Target, the Lactobacillus Clp protease ClpP (possibly a single domain of it): MVTIPMNGEVIPSDYADVYDYLGYESINPKAVKQALNEANGSDVELEINSPGGYVDAGSEIYTALKEYPGKVTAKITGQACSAASWIALAADRVEMSPTAQMMIHSCLL

Starting design, a 63-residue minibinder: QEIIDEPLRIDASASYITFEKDDNGKLTHEDEDISIELLFKDGILTVTINGEVYLFESPFDLN

This is the structural model for those sequences.
Amino acid sequence: MVTIPMNGEVIPSDYADVYDYLGYESINPKAVKQALNEANGSDVELEINSPGGYVDAGSEIYTALKEYPGKVTAKITGQACSAASWIALAADRVEMSPTAQMMIHSCLL
Amino acid sequence: QEIIDEPLRIDASASYITFEKDDNGKLTHEDEDISIELLFKDGILTVTINGEVYLFESPFDLN
């Protein structure tokens, strides 16, 4: 089983260098896709602690997880808010650790 | 069914909350105190908590 840490803001892949320079943890589609490719169909556990972030990046990550042939477990270790809550929903199993939070937010009309 | 434009917070307490996805794509958790169902279909997330239904529109283009 492969563990993919998913800490910090969900960002476009092009922003990763800026976030790394500033010392901010982040989640981006390129890094997630690379980790899934290296996992090569093995079961994957996402360890999520994220306030959310950019919708387009979140959508890209969601799609990559849904297309992954192995089993995906999302383990929320702190929070999964906004885009991160949507990303967690791509998983086959979701586990919330004690005191973990999931905050689901949308605007419907 | 009611459309919600405010955040819905689901908090785990002193124990784990675990969801398993079924054959219809629905993530479910049920214990003696609470029943939670999460179904994400056609861009709409349906959250059912103890029979009360909450609808969220995903900002993702997931059709």

The site combines exposed strand backbone with a hydrophobic surface. The binder's first strand hydrogen-bonds to target Met102 and Ile104, and its second to target Val94 and Met96. Later strands and the C-terminal loop cover a helical patch around target Tyr62, Trp86 and Leu89. Every structure here is a prediction, and binding outcomes are inferred from those structures, with nothing measured. Each variant mutates the parent, meaning the best binder so far.

## Variant 1

I17V with F56L leaves computed binding about the same, and the parent stays. Binder Val17 keeps isoleucine's backbone bond and packing with target Met96. In the sixth strand, Leu56 still meets target Trp86 and Ile104 but loses His105. Smaller hydrophobic side chains seem adequate in this combination.

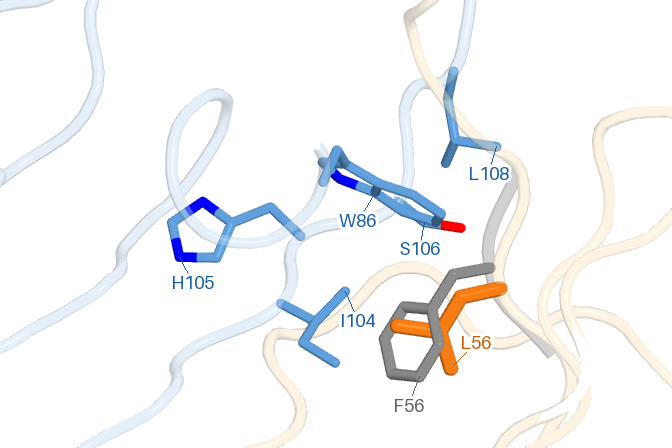
F56L beside target Trp86, Ile104 and His105, with the old side chain gray, the new one orange and target residues blue. Throughout, dashed lines are the polar contacts of just the one model drawn; only those that persist from model to model count as bonds in the text.

## Variant 2

F40D and P59S together make no real difference to predicted binding and are not kept. Binder position 40 trades packing against target Tyr62, Trp86 and Leu89 for a hydrogen bond to Tyr62. Loop position 59 leaves target Val55 and Trp86 and bonds to the backbone of Cys107 and Leu109. The new bonds may offset the lost hydrophobic contact.

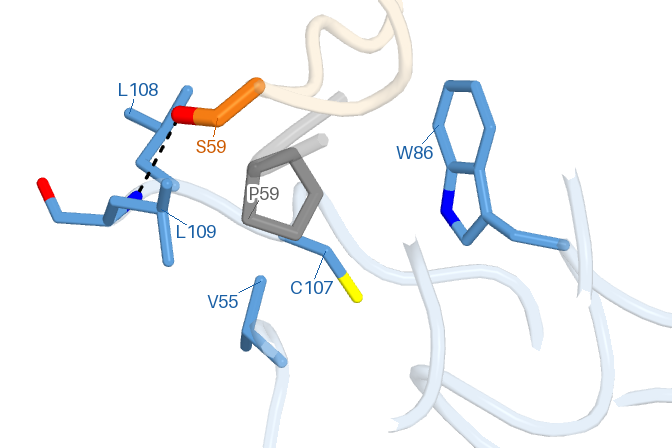
P59S with target Val55, Trp86, Cys107 and Leu109.

## Variant 3

The variant carrying A12L, Y16F and L62Q is predicted to bind worse and is dropped. Binder Ala12 rests against target Met96 and bonds to the backbone of Thr99 and Ala100. Leucine loses all of this, perhaps because it is too bulky for the loop. Binder Phe16 keeps tyrosine's contacts, but Gln62 loses target Tyr62, which may also contribute.

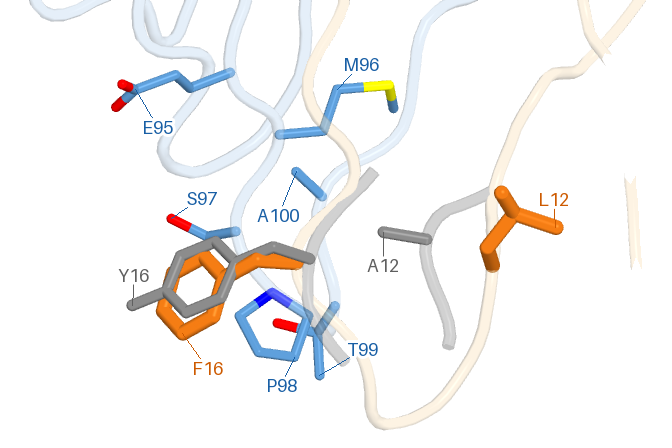
Y16F and A12L along target Glu95 to Ala100.

## Variant 4

With L8P and S58D, computed binding goes down, so the parent stands. Binder Leu8 makes a backbone hydrogen bond with target Ile104 that disappears with proline, which has no amide hydrogen to donate. Broken strand pairing is a likely cause, although binder Asp58 also puts a charge against target Trp86.

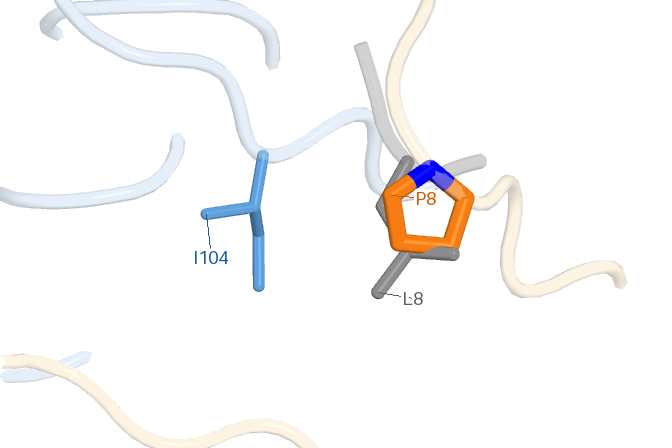
L8P beside target Ile104.

## Variant 5

E57K alone leaves predicted binding level and is not adopted. This sixth-strand residue stops packing against target Leu108 but keeps its backbone bond to Ser106. A bond made through the main chain can survive a charge reversal, which may explain the tolerance.

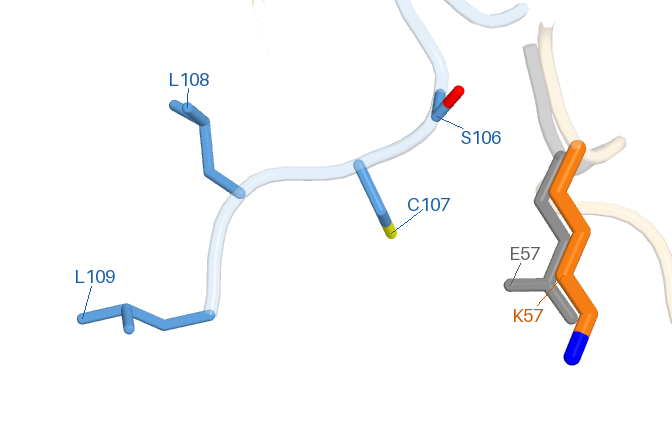
E57K near target Ser106 to Leu109.

## Variant 6

After V47A, computed binding is essentially unchanged, and the parent is retained. Val47, in the binder's fifth strand, only grazes target Ile104, and alanine makes no lasting contact. The position appears marginal to the interface.

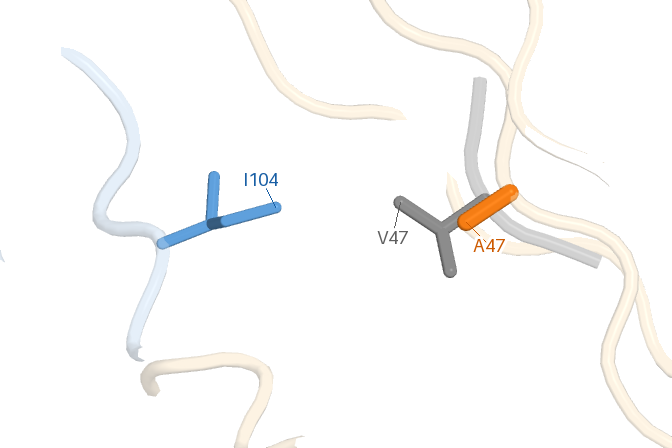
V47A and target Ile104.

## Variant 7

Combining F40Y with P59S gives a variant that is predicted to bind better, and it becomes the parent. Binder Tyr40 loses target Leu89 but keeps a ring against Tyr62 and Trp86. Serine has the amide hydrogen and hydroxyl that proline lacks, and binder Ser59 again bonds to the backbone of target Cys107 and Leu109. Its neighbours Glu57 and Ser58 also bond to target Cys107. Since P59S brings no gain alongside F40D, it may pay off only when position 40 preserves its packing.

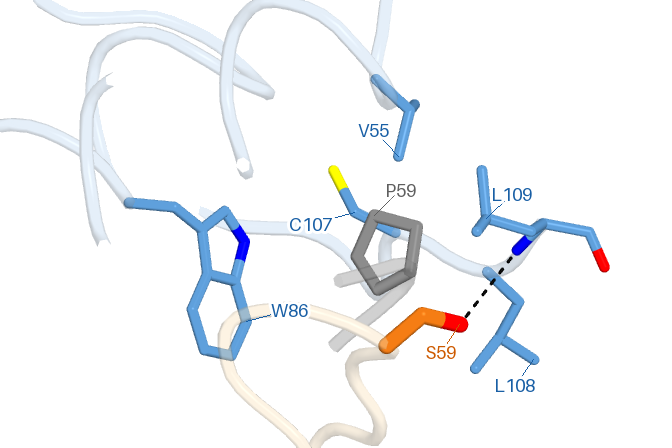
P59S among target Val55, Trp86 and Cys107 to Leu109.

## Variant 8

S15K has little effect on computed binding and is left behind. Either side chain merely brushes the target around Pro98. The binder loop exchanges backbone bonds, with Ala14 gaining target Pro98 while binder Ala12 and Ser13 lose target Thr99, apparently an even trade.

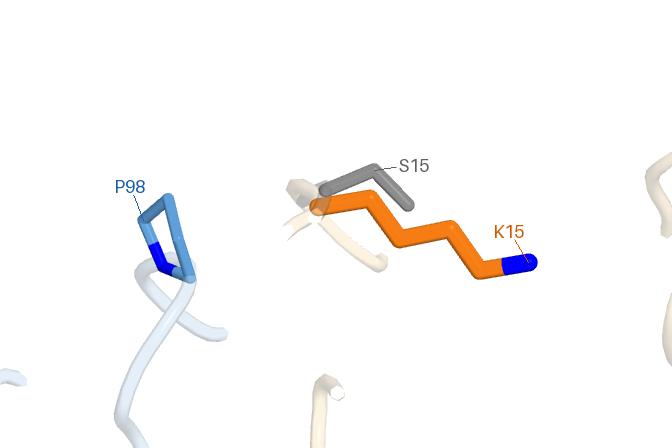
S15K next to target Pro98.

## Variant 9

E6K, L8V and Y40F together lower computed binding and are discarded. Binder position 6 remains at the fringe of target Ile104, Val8 keeps its backbone bond to that residue, and Phe40 covers target Tyr62 and Trp86 as tyrosine does. The contacts do not explain the drop.

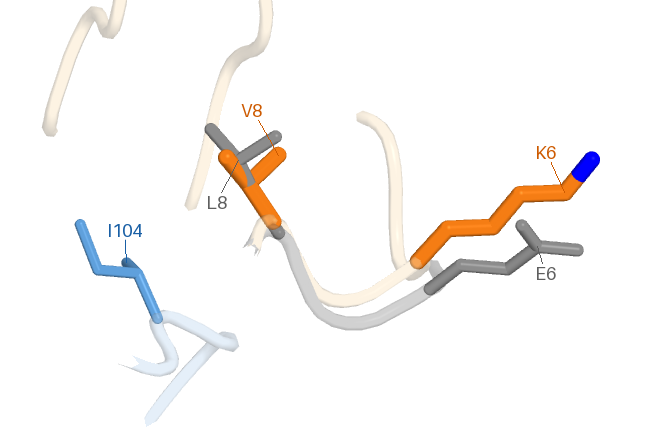
L8V and E6K around target Ile104.

## Variant 10

With R9Q, F19I and E57Q, the binder is predicted to bind far worse, and the parent stays. The mutated residues keep their respective target partners: Met103, Val94 and the Ser106 to Leu108 stretch. Elsewhere, binder Leu27 loses target Val94, and binder Lys21 loses its bond to target Ala91. Removing the ring at position 19 may unsettle that region, but no mutation is tested alone.

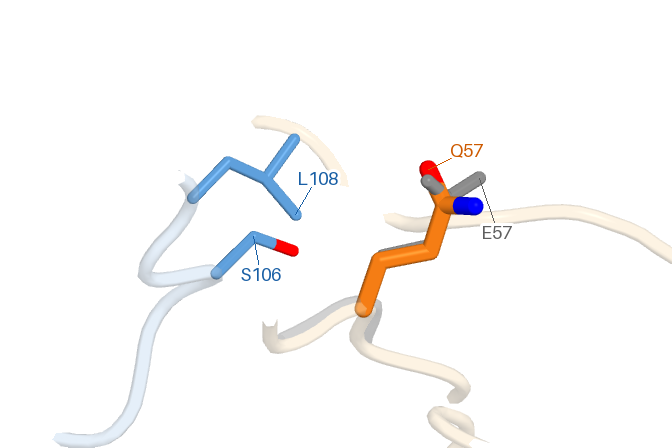
E57Q with target Ser106 and Leu108.

## Variant 11

L27A plus S58A sends computed binding sharply down, and neither is kept. Leu27, in the binder's third strand, lies against target Leu89 and Val94, which alanine does not reach. Binder Ala58 still touches target Trp86 but has no hydroxyl to bond with the Cys107 backbone. Either loss could account for the result.

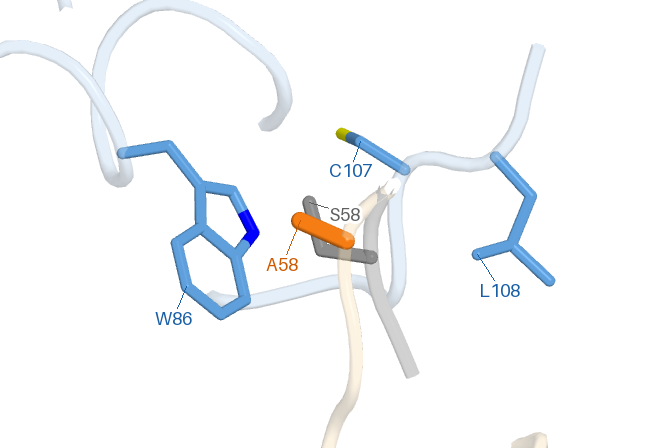
S58A near target Trp86, Cys107 and Leu108.

## Variant 12

R9W on its own makes computed binding go up and is carried forward. In the parent, this first-strand arginine packs only against target Met103, whereas tryptophan spans Cys81, Gln101 and Met103. The broad, rigid indole probably buries more of this surface than a flexible charged chain can.

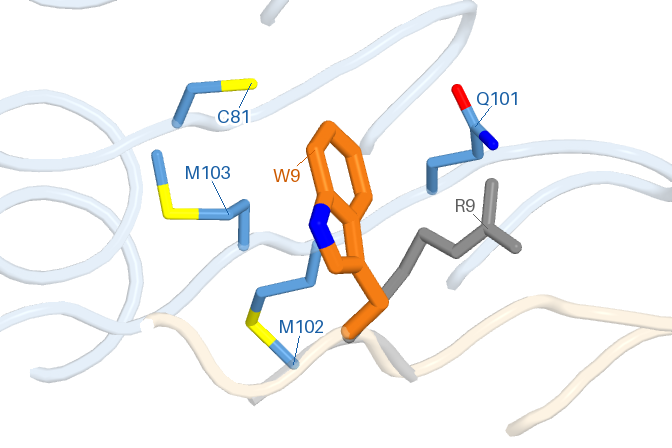
R9W with target Cys81, Gln101 and Met103.

## Variant 13

The pair I4S and K21R is predicted to improve binding, giving a new parent. Binder position 4 loses a faint contact with target Ser106. Binder Arg21 repeats lysine's bonds to the backbone of target Leu89, Ala91 and Asp92, and still sits near the like charge of target Lys66. These contacts offer no clear reason for the gain.

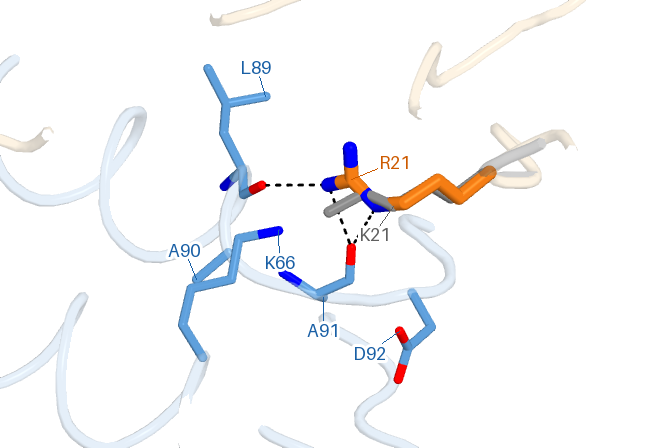
K21R near target Lys66, Leu89, Ala91 and Asp92.

## Variant 14

A variant with L38G and F56L is predicted to bind much worse and is set aside. Binder Leu38 lightly touches target Leu89 and Ile104, and glycine loses both. Binder Leu56 keeps target Ile104 and His105 and adds Trp86. Because F56L is tolerated in variant 1, glycine is the likelier cause, perhaps by loosening the fourth strand and leaving a cavity. Binder Ile10 and Phe19 also lose target Met102.

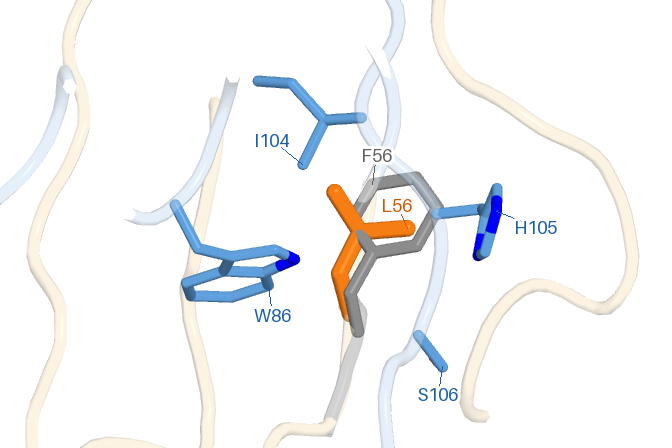
F56L with target Trp86 and Ile104 to Ser106.

## Variant 15

Introducing D11P and S13K brings computed binding down, so the parent remains. Proline removes binder Asp11's hydrogen bond to target Gln101, and position 13 loses its backbone bond to target Thr99. Lysine is chemically able to make that bond, so proline may be redirecting the loop that follows it.

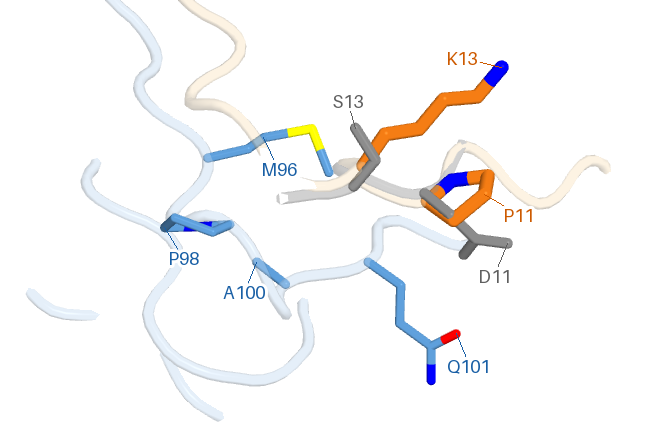
D11P and S13K near target Met96, Pro98, Ala100 and Gln101.

## Variant 16

L8F with L27F causes a large fall in computed binding and is rejected. Binder Phe8 keeps the backbone bond to target Ile104, while Phe27 adds target Ala91 to its contacts with Leu89 and Val94. However, binder Ile10 and Phe19 both come away from target Met102. The larger rings may prop the surfaces apart despite the added local contact.

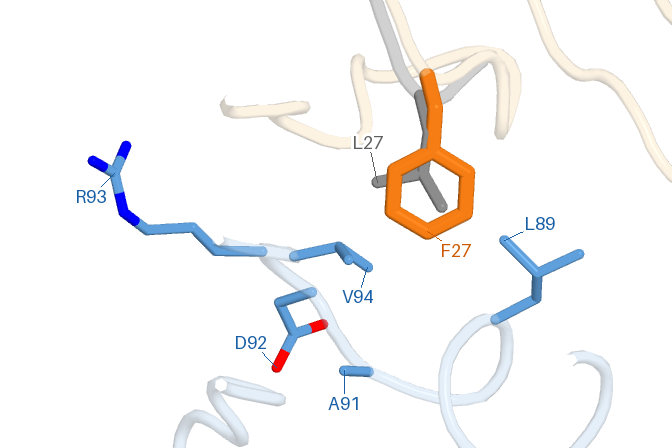
L27F among target Leu89, Ala91 and Val94.

## Variant 17

Given L27K and Y40M, the binder is predicted to bind far worse, and both are dropped. Binder Lys27 bonds to the backbone of target Leu89 and Ala91 but no longer packs against Leu89. Binder Met40 keeps target Trp86 and loses Tyr62. A charge in a hydrophobic spot and the loss of a ring are both plausible costs.

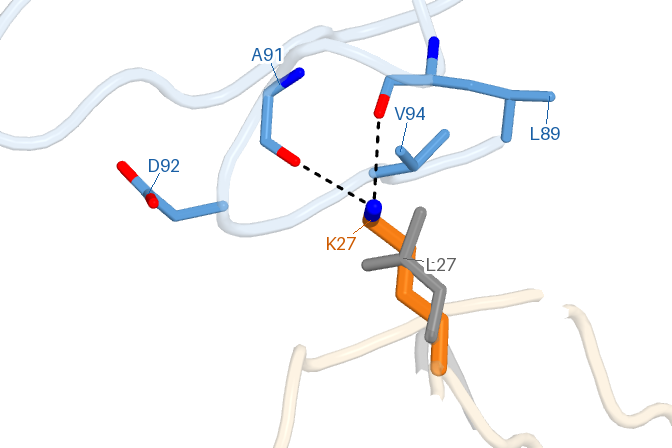
L27K with target Leu89, Ala91 and Val94.

## Variant 18

E20D leaves computed binding about where it is, so glutamate stays. The shorter second-strand side chain stops packing against target Arg93 but preserves the salt bridge, suggesting that the extra length adds little.

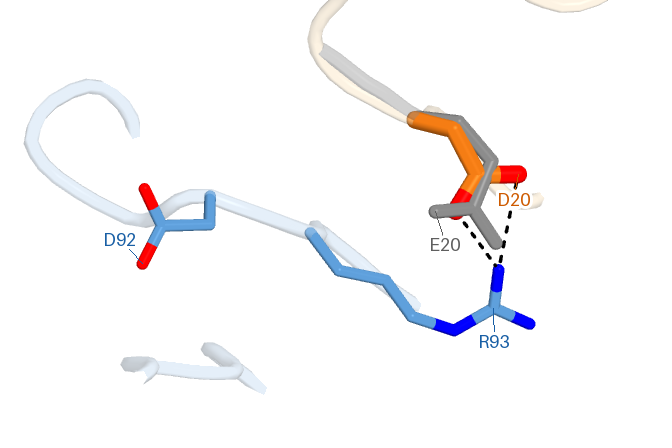
E20D beside target Asp92 and Arg93.

## Variant 19

With S13K, Y16T and I17L, computed binding goes up, and all three are kept. Binder Lys13 retains the backbone bond to target Thr99, which points to proline as the problem in variant 15. Position 16 moves from target Ser97 and Pro98 to Glu95, and binder Leu17 holds target Met96 as isoleucine does. The loop and second strand may fit better, but the gain cannot be assigned to one mutation.

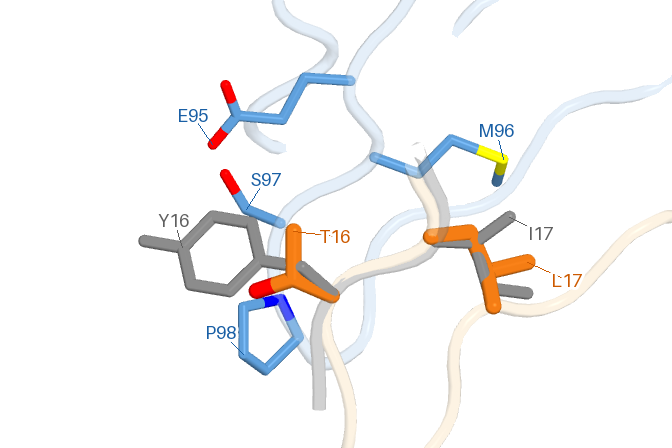
Y16T and I17L along target Glu95 to Pro98.

## Final design

The best design overall is variant 19: QEISDEPLWIDAKASTLTFERDDNGKLTHEDEDISIELLYKDGILTVTINGEVYLFESSFDLN

It carries I4S, R9W, S13K, Y16T, I17L, K21R, F40Y and P59S. It is predicted to bind far better than the starting design, and its interface is modelled with confidence.

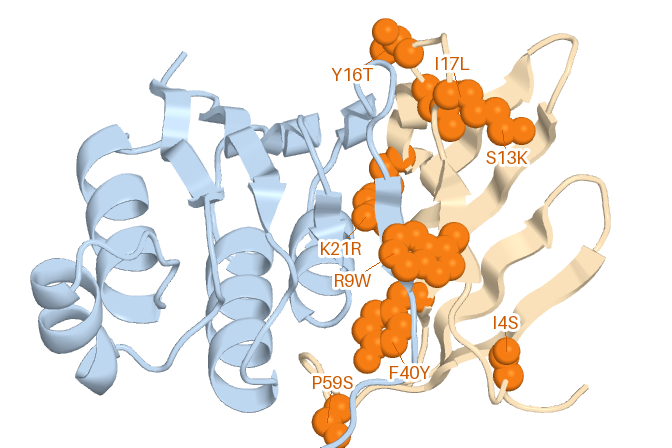
The final complex, with the target pale blue, the binder pale orange and side chains that differ from the start as orange spheres.

## What this target wants

The predictions favor a binder that pairs with the target's exposed backbone. Binder positions 8, 10, 12 and 13 follow target Thr99 to Ile104, positions 17, 19 and 21 follow target Asp92 to Met96, and positions 57 to 59 engage the target's C-terminal residues. Alanine suits binder position 12, and serines at 58 and 59 supply further hydrogen bonds.

Around that framework, they favor aromatic side chains at particular binder positions: tryptophan at 9 over target Cys81, Gln101 and Met103, and tyrosine at 40 against target Tyr62 and Trp86. Only the tryptophan's benefit is shown in isolation. Binder Phe19, Leu27, Leu38, Leu45 and Phe60 provide much of the remaining hydrophobic cover, and either acid at 20 can pair with target Arg93.

Changes to avoid, all inferred from variants with several mutations, are proline at binder positions 8 or 11, bulk at 12, glycine at 38, and a smaller, larger or charged replacement for Leu27. Each variant that alters that leucine is predicted to bind far worse.